Mutating a nanobody against the anti-sigma F factor antagonist

The target was the anti-sigma F factor antagonist, with the sequence MKIEFQKKSSALIVKIQGEIDHHCAAIIREKIEKEYQKSDTKNLVFDFEFVTFMDSSGIGMVIGRYKNVLAYGGKTAVVNANEKVSKIFQMAGMQKIIPQYQSVAEALQQMGGVKNAV

The starting nanobody, numbered sequentially along its chain, was QVQLQESGGGLVQPGGSLTLSCAASGYTGDLFSMGWFRQAPGKENEGVAAILTFTDITTYADSVKGRFTISRDNAKDTVYLRMNSLKPEDTAIYYCASNVFLGDLTVNLAYWGQGTQVTVSS

All structures and changes in binding described here were computed, and none was checked by experiment.

The first design carried F32K in CDR1 and was predicted to bind much more weakly. The nanobody's F32 had rested against S56, I59, G60, I63 and A92 of the target, whereas the lysine variant could not be placed with confidence. Burying a charge on this largely nonpolar surface was probably too costly.

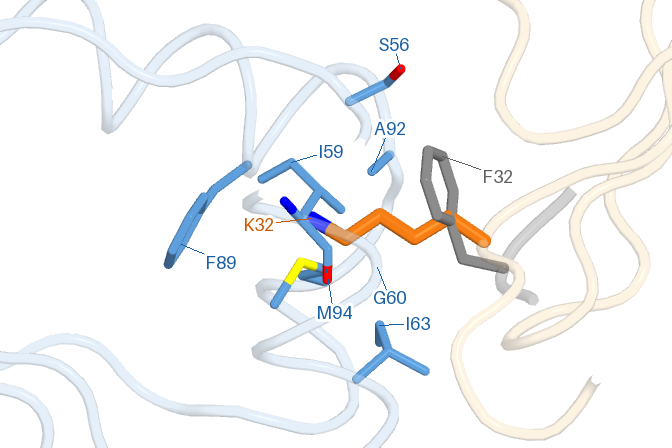
F32K laid onto the earlier pose, with the old side chain in gray, the new one in orange and target residues, including I59, I63 and A92, in blue. Only one of the repeated predictions is pictured each time, with dashes for its possible hydrogen bonds; the text goes by what most predictions agree on, which may be fewer bonds.

F32S was also strongly disfavored by the calculation, and again no reliable binding arrangement emerged. Serine is uncharged but small and polar, so the two substitutions together suggested that this site needed hydrophobic bulk. F32 was retained.

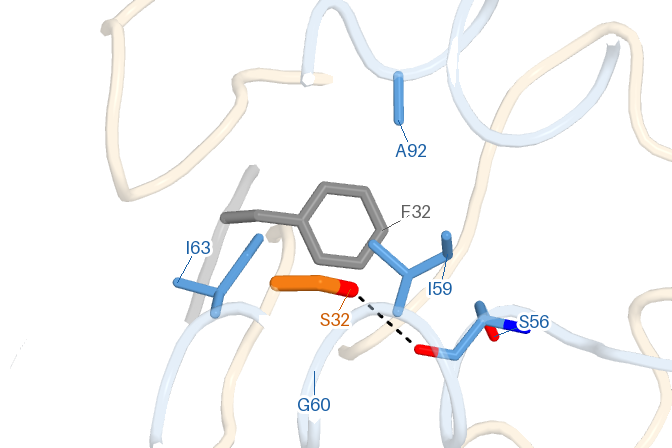
F32S beside target residues S56, I59, G60, I63 and A92.

With G103A in CDR3, predicted binding was much stronger. The glycine had made no consistent contact, but alanine lay against the target's M91 and formed a backbone-to-backbone hydrogen bond with it. The added methyl group may have both supplied nonpolar surface and steadied a flexible loop. Elsewhere, the nanobody's D30, F32 and T53 gained contacts with target M61, M94 and K67, respectively, while F32 left G60 and N99 lost its hydrogen bond to the S56 backbone. This design became the parent sequence.

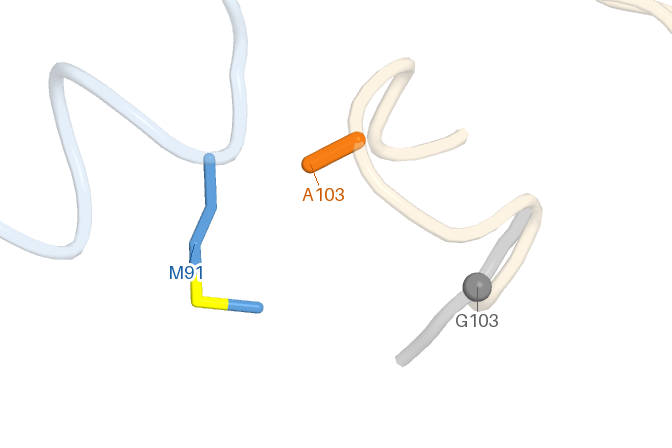
G103A and target M91, with the old binder laid onto the new pose.

At the neighboring CDR3 position, D104N left predicted binding essentially unchanged. Aspartate and asparagine both only grazed the target's M91, so the charge appeared to matter little. The mutation was not kept.

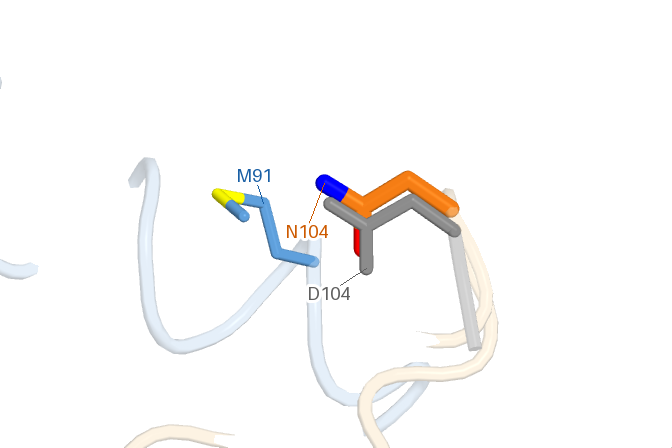
D104N near target M91.

D30S in CDR1 was predicted to weaken binding. The aspartate had formed salt bridges with target R29 and R65 and had touched G60 and M61, while serine merely brushed G60. A new hydrogen bond from the nanobody's Y27 to R29 apparently could not make up for the lost charge pairing, and D30 stayed.

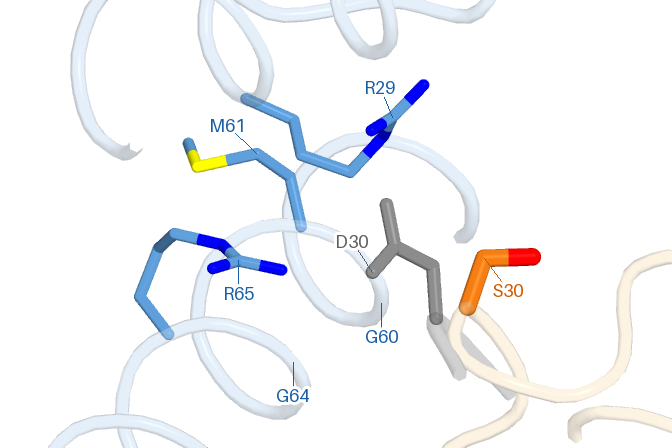
D30S with target residues R29, G60, M61 and R65.

The design with F101M in CDR3 was predicted to bind more tightly. Methionine met the same target residues as phenylalanine, I88, M91 and A92, and the nanobody's D104 settled against M91. A flexible chain may have fitted this hydrophobic patch comfortably, although the nearly identical contacts offered little explanation for the gain. F101M joined G103A in the parent sequence.

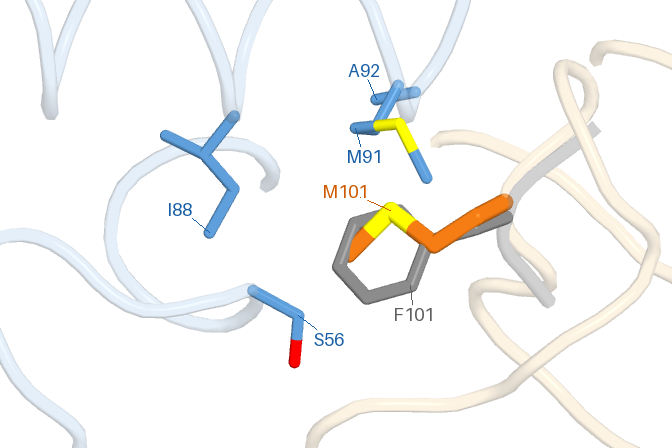
F101M among target residues S56, I88, M91 and A92.

N99L, also in CDR3, was predicted to weaken binding greatly. The asparagine had only skimmed the target's S56, yet the leucine variant had no dependable modelled position on the target. So light a contact did not account for the result, and asparagine may instead have supported the shape of the loop. It was left in place.

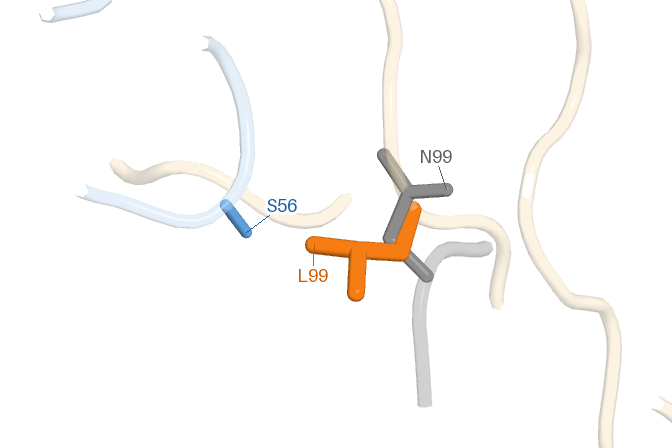
N99L laid onto the earlier pose near target S56.

D30Y in CDR1 gave weaker predicted binding and was discarded. Tyrosine leaned on target A26 and M61 but could not replace the salt bridges to R29 and R65. The nanobody's Y27 and L109 also lost their respective contacts with target R29 and H22. A large neutral ring thus seemed no substitute for a carboxylate.

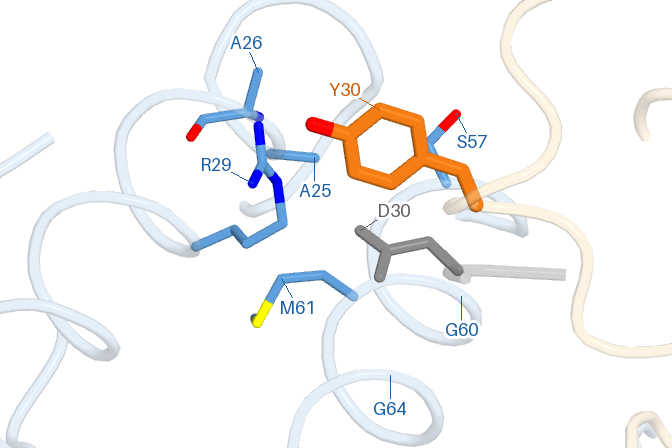
D30Y with target residues A26, R29, G60 and M61.

In CDR2, T55L made no appreciable difference to predicted binding. Leucine lay against the target's I97, which threonine had scarcely reached, but the extra hydrophobic contact brought no evident benefit. The parent sequence kept T55.

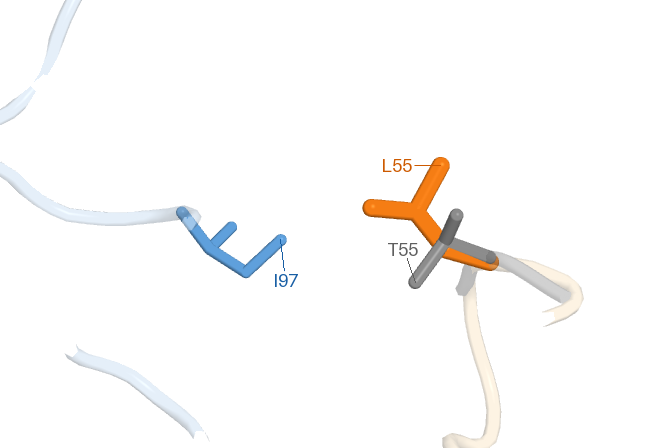
T55L next to target I97.

Y27F in CDR1 was neither favored nor disfavored by the calculation. Both rings rested on the target's R29, suggesting that the tyrosine hydroxyl was dispensable. The nanobody's N108 gained a contact with target D55, but the mutation was not carried forward.

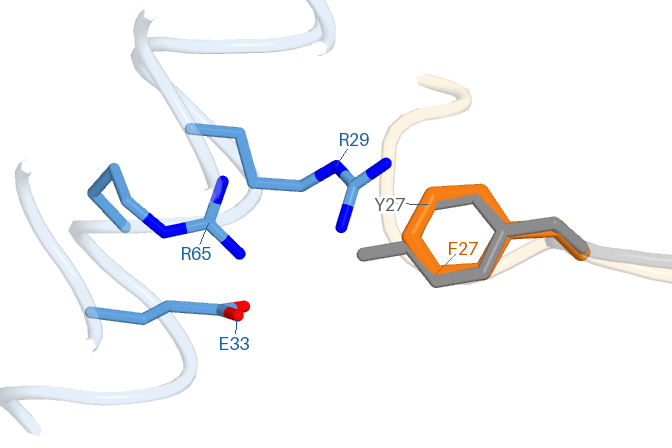
Y27F with target residues R29, E33 and R65.

The CDR3 mutation L109I was predicted to bind about as tightly as the parent sequence and was set aside. Isoleucine preserved the contact with target H22 and the backbone hydrogen bond involving target S56, and it also touched D55. Either branched aliphatic side chain appeared adequate.

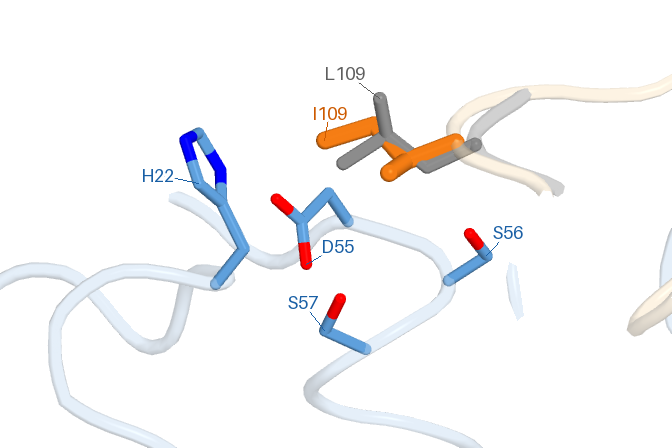
L109I with target residues H22, D55, S56 and S57.

With G29A in CDR1, predicted binding stayed much the same. Alanine kept glycine's backbone hydrogen bond with the target's K67 and added nothing further. There was evidently room for a methyl group, but the parent sequence was left as it was.

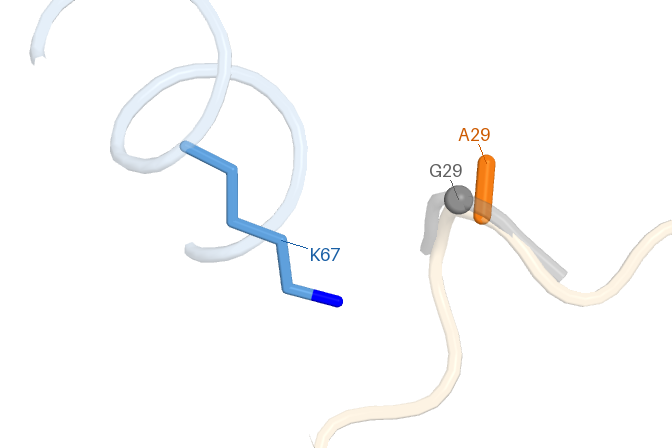
G29A beside target K67.

F54I in CDR2 was predicted to strengthen binding. Phenylalanine had contacted target I63, Y66, K67, M94 and I97, and isoleucine kept all of these except M94. Meanwhile the nanobody's Y27 gained a hydrogen bond to target R65, and its N108 met D55. The smaller hydrophobic side chain may have let the nanobody seat itself better, which would explain a gain despite a lost contact. F54I was added to the parent sequence.

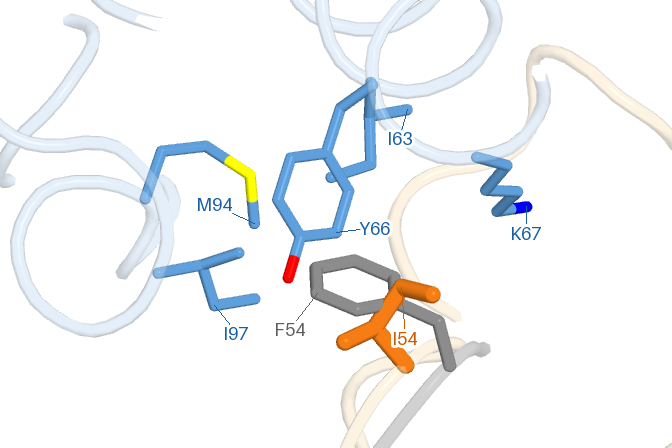
F54I among target residues I63, Y66, K67, M94 and I97.

G29H in CDR1 was favored by the calculation. Histidine retained the backbone hydrogen bond with target K67, lay against G64 and K67, and formed hydrogen bonds to N68 and the backbone of G64. Its ring, which can both donate and accept hydrogen bonds, reached polar partners unavailable to glycine or alanine. These gains seemingly outweighed the loss of two links, from the nanobody's Y27 to target R65 and from its D30 to target R29. H29 was carried forward.

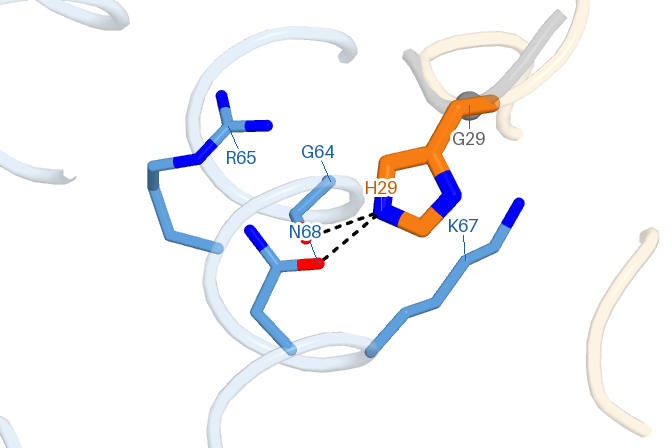
G29H with target residues G64, R65, K67 and N68.

The design with L31K in CDR1 was predicted to bind far more weakly and was dropped. Leucine's only contact had been a backbone hydrogen bond with the target's K67, and the lysine variant could not be positioned reliably. The contacts left the cause open, though repulsion near K67 or loss of a side chain that braced the loop were both plausible.

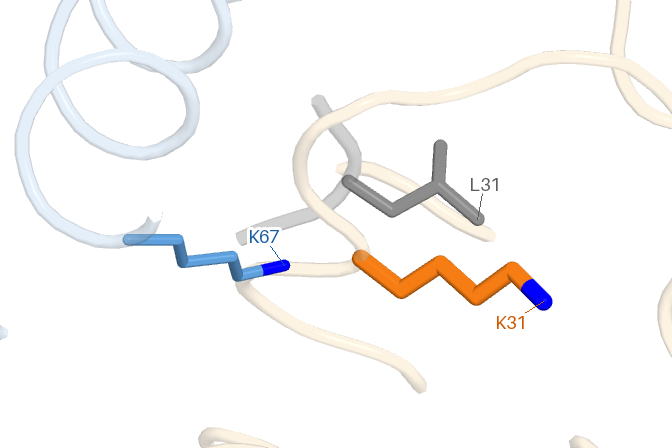
L31K laid onto the earlier pose beside target K67.

I57N in CDR2 had little effect on predicted binding. Isoleucine had rested on the target's K96, whereas asparagine hardly touched it, so this contact probably contributed little. I57 remained.

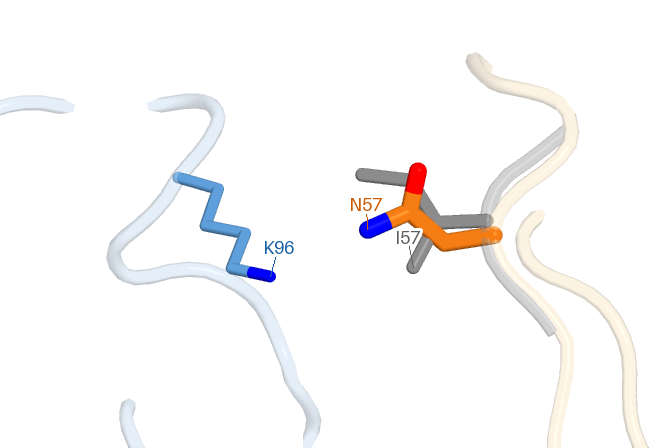
I57N near target K96.

M101F, which restored the original CDR3 residue, left predicted binding about level. Phenylalanine contacted target I88, M91 and A92, as methionine had, along with S56, and the nanobody's T55 met target I97. The earlier advantage of methionine was therefore not reproduced, perhaps because it depended on the rest of the sequence. Both hydrophobic residues fitted, and M101 was kept.

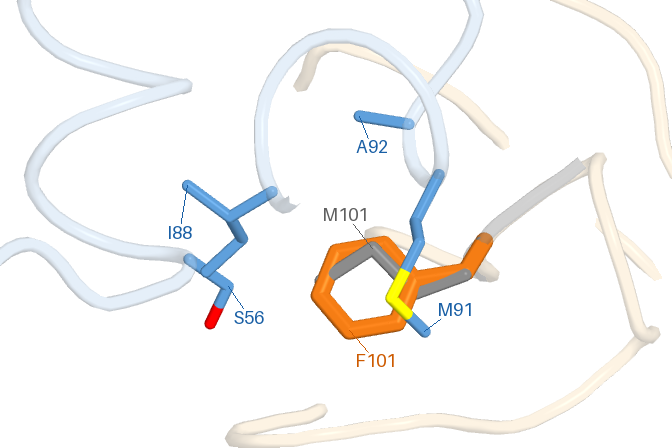
M101F among target residues S56, I88, M91 and A92.

For D30E in CDR1, predicted binding was similar to that of the parent sequence. Glutamate maintained the contact with target G60 and the salt bridge to R65, and it also reached R29, while the nanobody's T53 lost its hydrogen bond to target K67. Either acidic side chain seemed to serve, and the mutation was not adopted.

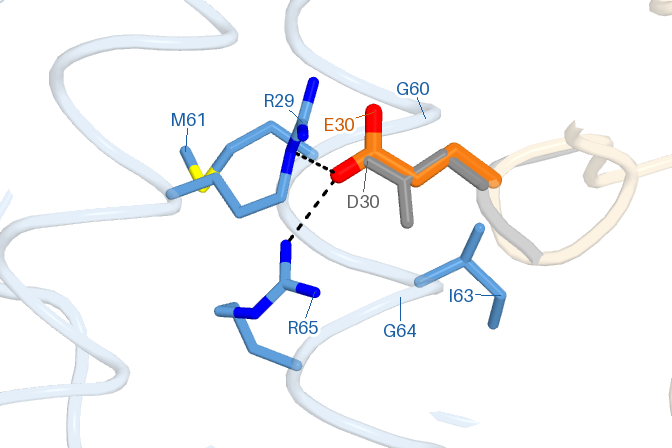
D30E with target residues R29, G60 and R65.

D30H was predicted to weaken binding and was not kept. Histidine still touched the target's G60 but made no salt bridge to R65, and the nanobody's Y27 lost its contact with target R29. Serine, tyrosine and histidine had all been disfavored here while glutamate was tolerated, pointing to negative charge as the feature that mattered.

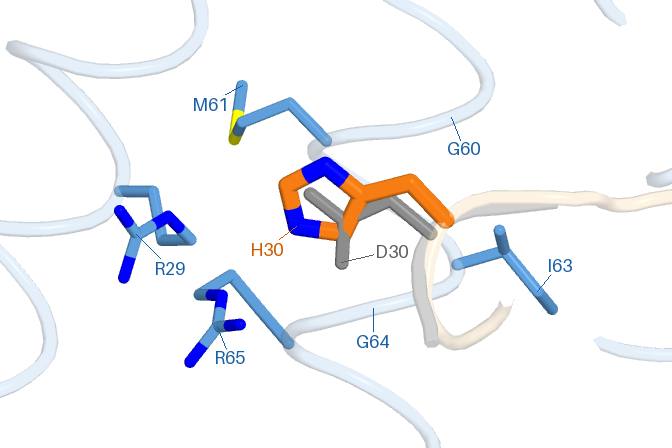
D30H with target residues R29, G60 and R65.

The best design overall was G29H/F54I/F101M/G103A. It was predicted to bind much more tightly than the starting nanobody, and its interface was modelled with confidence. Its sequence was QVQLQESGGGLVQPGGSLTLSCAASGYTHDLFSMGWFRQAPGKENEGVAAILTITDITTYADSVKGRFTISRDNAKDTVYLRMNSLKPEDTAIYYCASNVMLADLTVNLAYWGQGTQVTVSS

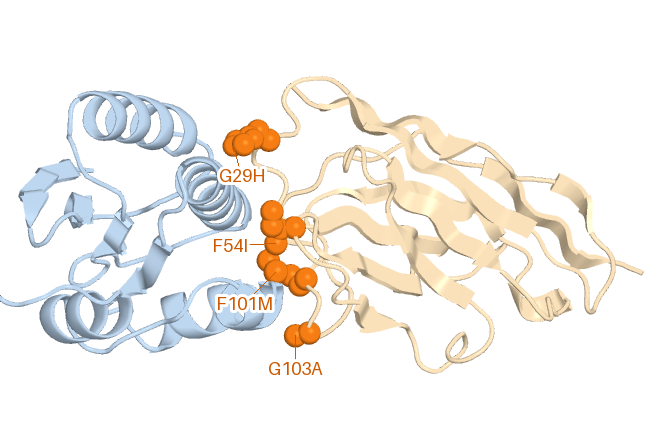
The final complex, with the target in pale blue, the nanobody in pale orange and the side chains that differ from the start as orange spheres.

Taken together, the predictions favored a binder that covered the target's hydrophobic helical surface and paired with the polar residues beside it. On the nanobody, this meant a large nonpolar side chain at position 32 against target I59, I63, A92 and M94, isoleucine at 54 against Y66, K67 and I97, and methionine or phenylalanine at 101 against I88, M91 and A92. Alanine at 103, where it met the target's M91 through both side chain and backbone, gave the largest predicted gain. The polar contacts were best served by an acidic residue at 30, facing target R65, and histidine at 29, hydrogen bonding to target G64 and N68.

Nanobody positions 27, 55, 57, 104 and 109 tolerated the substitutions tried without benefiting from them. The predictions argued against a charged or small polar residue at 32 and against removing the negative charge at 30. They also strongly disfavored L31K and N99L, showing that a residue with little side-chain contact with the target was not necessarily free to change.